Tuning a minibinder against the thioesterase YigI

A proline, its ring lying on a strand near an aspartate and a threonine, marked the site examined here on YigI, a bacterial medium/long-chain acyl-CoA thioesterase. Nothing was measured in a lab: all structures were computed, and each effect was judged by a prediction model.

Target sequence: MTNTNLHAENEGLSGFRELLGFTVTEWSPGRVVIDAPVLAHHLNRNGFVHGGVLTSLLDSASGLCGTFCPVPGNIRRCGTVSLATQFMSPVQDGVLRVVARQLSRGRKIFFTDAQVHCGDTLVATAQGSFRYILGGDNEEGVPASQ

Starting binder, a helical protein of 90 residues: QRRYPRRFTYVFIQAIIMLAYGASEEEVIAFIKEEIEKSPSERGKLLRYLLREYERSGESRAITKKQRKHYRRLRRIVEELEEELEEAEQ

The binder's first helix ran across that proline, target P37, while its fourth helix and the preceding loop approached target A40 and D93. Each trial mutated the baseline, meaning the best design so far.

1. R6A/R7E/I17S/K38R was predicted to lose affinity and was set aside. Binder R6 had hydrogen-bonded to the backbone of target L13, which alanine's side chain cannot do. E7 put a negative charge beside target E11, and R38 lacked the old lysine's salt bridge to it. S17 only grazed target P37, where isoleucine had rested. Any of these could have contributed.

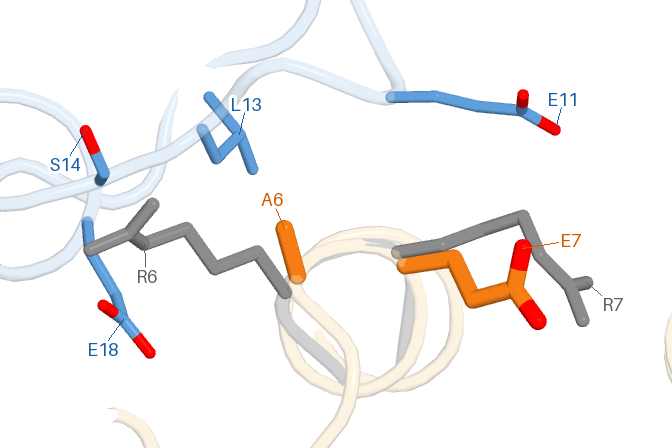
R6A and R7E near target E11, L13, S14 and E18, with old side chains gray, new ones orange and target residues blue. In every panel, a dashed line is a polar contact in that particular model; the text counts only contacts that most of the models share.

2. As I read the prediction, R6Y/Q14A/Y21F/Q67K was a large loss for binding. The variant could not be placed reliably. All the replaced residues had made hydrogen bonds: R6 and Q67 to the target backbone, Q14 to target T23, and Y21 to target D35 and R97. Losing them together may have been too much.

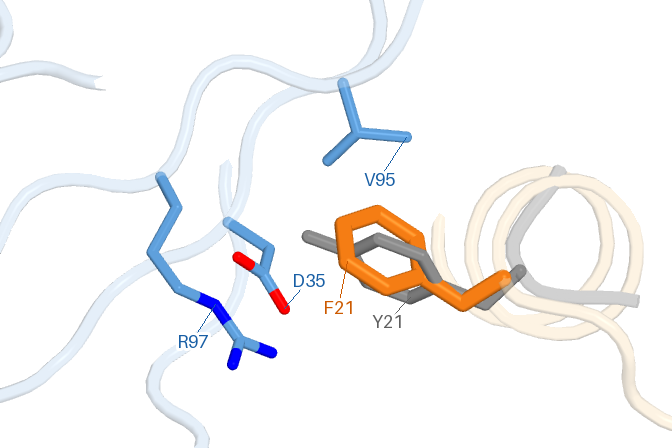
Y21F, laid onto the earlier pose, with target D35, V95 and R97.

3. One would expect T9V/Y10A/Q14T/I17S to bind far more weakly than the baseline. Its position on the target was uncertain. The mutations removed the hydroxyl that met target E18, the ring lying against target N10 and T23, the amide bonded to T23, and the isoleucine over P37, probably stripping the first helix of much of its grip.

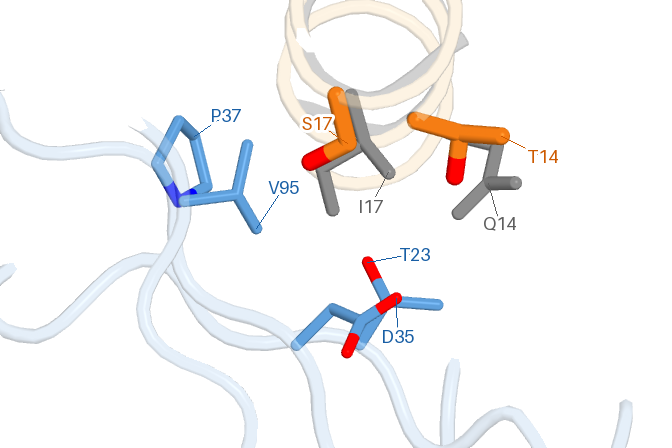
I17S and Q14T with target T23, D35, P37 and V95.

4. The computed takeaway for I17K/Y71L was that binding deteriorated sharply. No dependable complex emerged. Binder Y71 had only brushed target L39, whereas I17 had lain against target D35 and P37. I suspect the lysine: even with an aspartate nearby, a charge is poor cover for a proline ring.

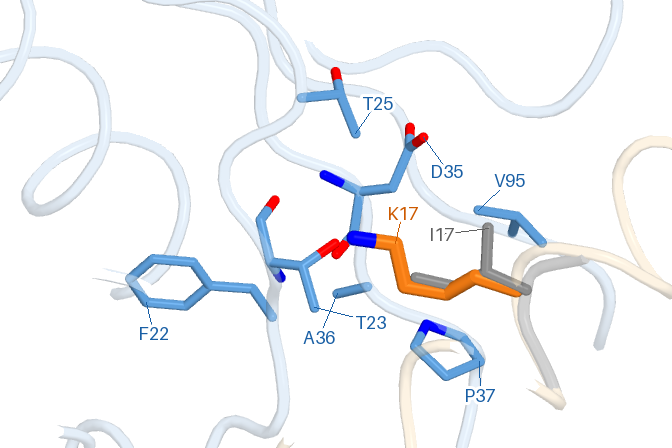
I17K, laid onto the earlier pose, with target T23, D35, P37 and V95.

5. S57Q/K66R was predicted to gain affinity and became the baseline. On the third helix, serine had made no lasting contact, but the longer glutamine reached target L39 and hydrogen-bonded to the backbone of A40. R66 kept the salt bridge to target D93. Binder F12, K38 and Y71 also gained contacts. The glutamine's reach was a plausible cause, though it was not tested alone.

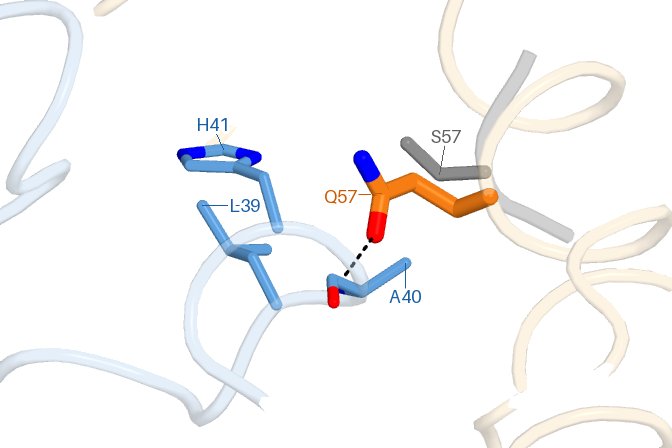
S57Q with target L39, A40 and H41.

6. To my eye, Y10K/K38L/R66E/Q67N was a modelled loss for binding. K10 gained a salt bridge to target E11, and N67 added hydrogen bonds around target D93 and G94. However, the tyrosine's packing disappeared, L38 lost touch with the target, and E66 replaced the salt bridge to D93 with a backbone hydrogen bond. The new bonds apparently did not compensate.

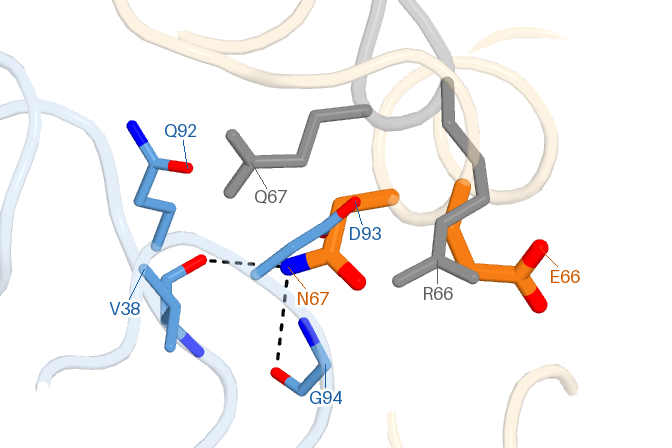
Q67N and R66E with target V38, Q92, D93 and G94.

7. R6V/I16T/I17E/Y21F would be expected to bind much more weakly than the baseline. The model found no convincing placement. Both isoleucines that had covered target P37 became polar, and E17 would have brought an acid close to target D35. The side chains at 6 and 21 also lost their hydrogen-bonding groups, so blame could not be apportioned.

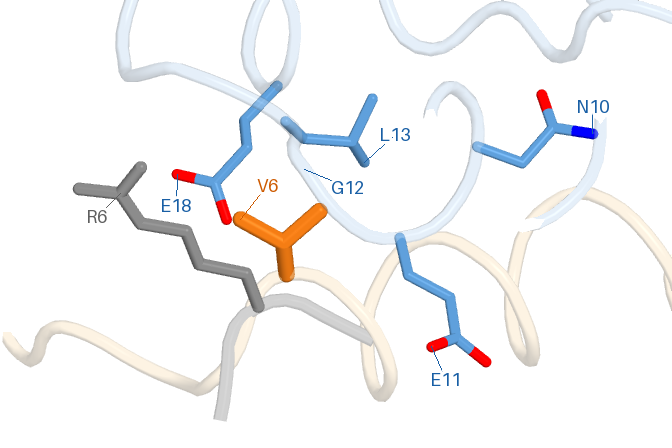
R6V, laid onto the earlier pose, with target E11, L13 and E18.

8. For R6Q/Q14V, the forecast was that binding held steady, so the baseline stayed. Q6 preserved arginine's packing and backbone hydrogen bond at target L13, suggesting that the charge was unnecessary. V14 gave up the hydrogen bond to target T23, which therefore looked dispensable.

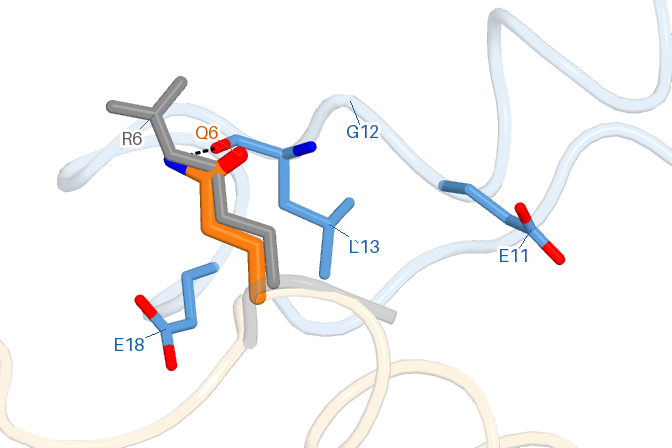
R6Q with target E11, G12, L13 and E18.

9. T9R/F12V was predicted to keep the baseline's affinity and was not adopted. Like threonine, R9 lay against target E18, but it hydrogen-bonded to the backbone and formed no salt bridge. The smaller V12 no longer reached target L39, apparently at little cost.

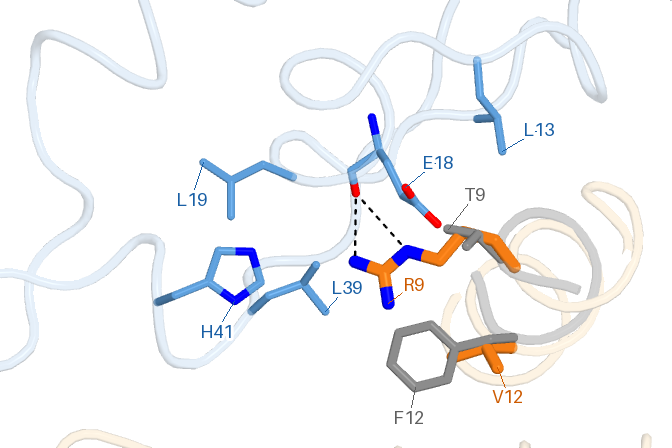
T9R and F12V with target L13, E18 and L39.

10. The way I saw the prediction, Y21R/I63L was a loss for binding. R21 formed a salt bridge with target D35 but also sat near the positive charge of target R97. Tyrosine had bonded to D35 and lain against both residues without that repulsion. Since L63 kept the loop's contact with target A40, the arginine was the likelier culprit.

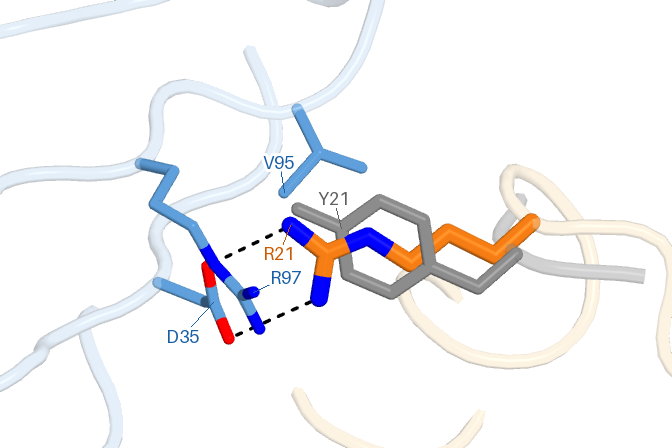
Y21R with target D35, V95 and R97.

11. One would expect far weaker binding from I13Q/T64N than from the baseline. Binder I13 had nestled among target G21, T23, P37 and L39, but glutamine retained only G21. N64 kept the hydrogen bond to target D93 while losing Q92. A polar amide in a largely nonpolar patch seemed the main problem.

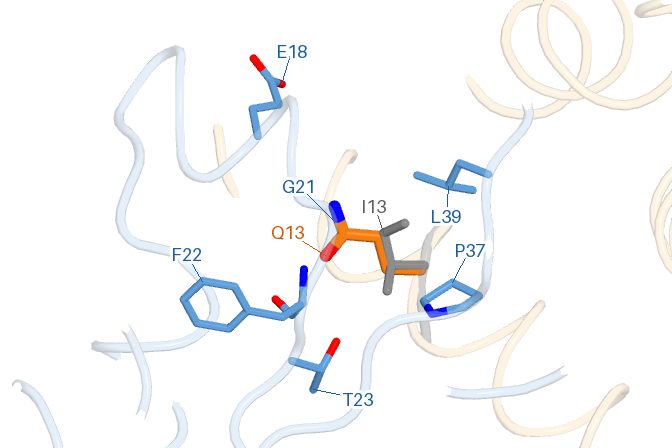
I13Q with target G21, F22, T23, P37 and L39.

12. The modelled result for F12Q/I13L was that binding held steady, leaving the baseline in place. Leucine covered the same patch as isoleucine and touched target F22 too, suggesting that nonpolar bulk mattered more than exact shape. Q12 let go of target L39, again without evident harm.

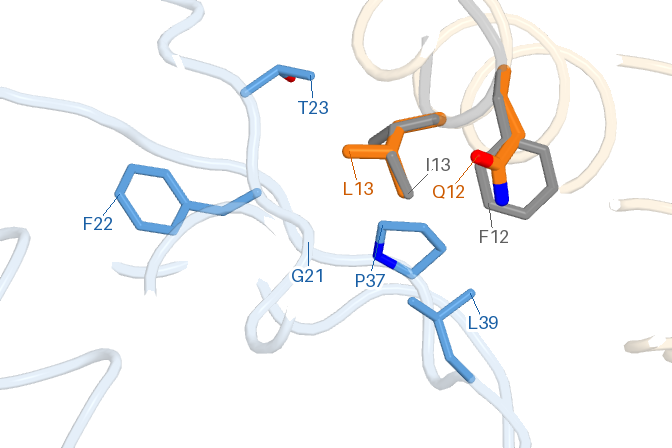
I13L and F12Q with target G21, F22, T23, P37 and L39.

13. R7K/I63W was predicted to lose affinity. K7 scarcely met target E11, against which arginine had rested, and W63 lost the contact with target A40. Tryptophan may have been too bulky for that spot, but either mutation could have been responsible.

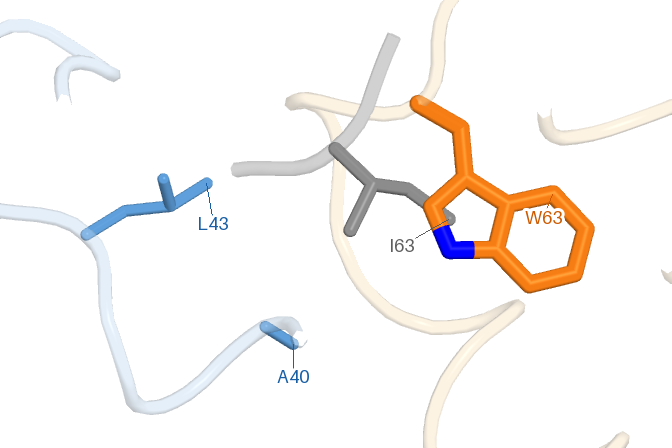
I63W with target A40 and L43.

14. In my reading, R7F/T9H/K38R/A62K was a computed gain for binding, and it became the baseline. In the loop, alanine had simply touched target L43; lysine also hydrogen-bonded to its backbone and reached N44. F7 rested against target E11, R38 maintained the salt bridge to it, and H9 touched target L13 while bonding to the backbone of E18. Credit belonged to the set.

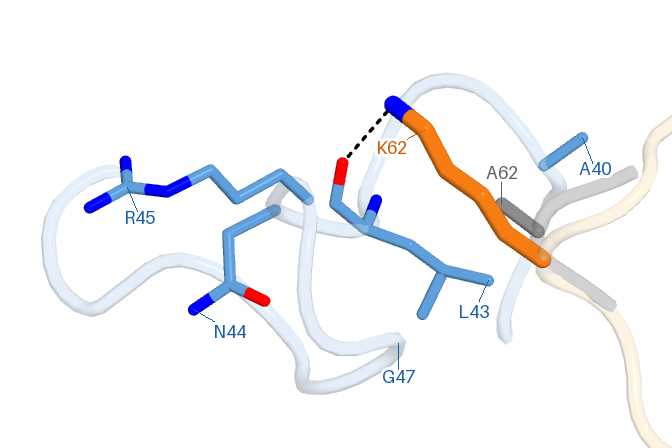
A62K with target A40, L43, N44 and R45.

15. F12N/Q57E would be expected to bind far more weakly than this baseline. E57 lost glutamine's contacts with target L39 and A40, and N12 gave up a faint touch on L39. Earlier replacements at 12 had been tolerated, which pointed toward Q57E. Glutamate resembles glutamine in shape, but carries a charge and normally cannot donate a hydrogen bond.

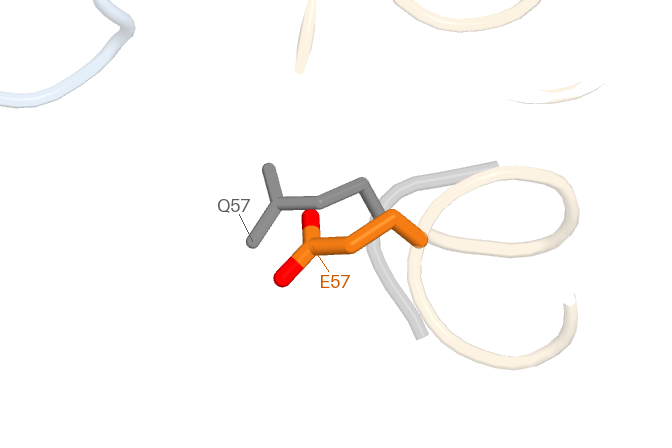
Q57E, with the old binder laid onto the new pose and no target residue close enough to draw.

16. The predicted takeaway for I29V/I63L was that binding improved, and both mutations were kept. Position 29, on the second helix, made no sustained target contact before or after. L63 reached target L39 as well as A40, and binder Q67 gained a hydrogen bond to the backbone of target G94. Leucine may have fitted this version of the loop better, though an indirect effect of V29 remained possible.

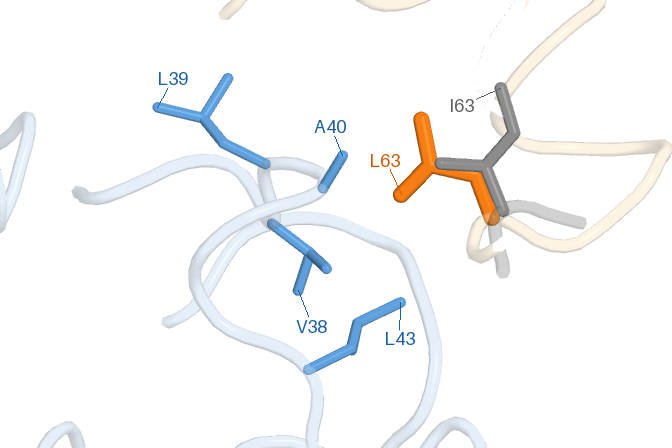
I63L with target V38, L39, A40 and L43.

The best design carried R7F/T9H/I29V/K38R/S57Q/A62K/I63L/K66R. Its interface was modelled with confidence, and it was predicted to bind far better than the start.

Final sequence: QRRYPRFFHYVFIQAIIMLAYGASEEEVVAFIKEEIERSPSERGKLLRYLLREYERQGESRKLTKRQRKHYRRLRRIVEELEEELEEAEQ

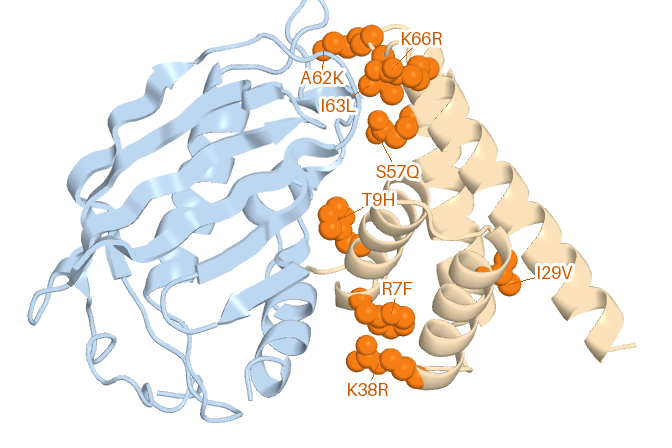
The final complex, with the target pale blue, the binder pale orange and side chains that differ from the start as orange spheres.

Although mutations always came in groups, the predictions favored a consistent pattern. Target P37 and its surroundings called for nonpolar cover: isoleucine or leucine at binder position 13, and isoleucine at 16 and 17. Tyrosine suited 21, between target D35 and R97, and also 10, against target N10 and T23. Along target L39 to L43, the preferred combination was glutamine at 57, lysine at 62 and leucine at 63. Positive side chains at 38 and 66 paired with target E11 and D93, while T64 and Q67 supplied hydrogen bonds around D93. Binder positions 6, 9, 12 and 14 allowed some variation.

The predictions went against variants with polar or charged residues over the proline, arginine next to target R97, tryptophan at 63, or glutamate at 7, 57 or 66.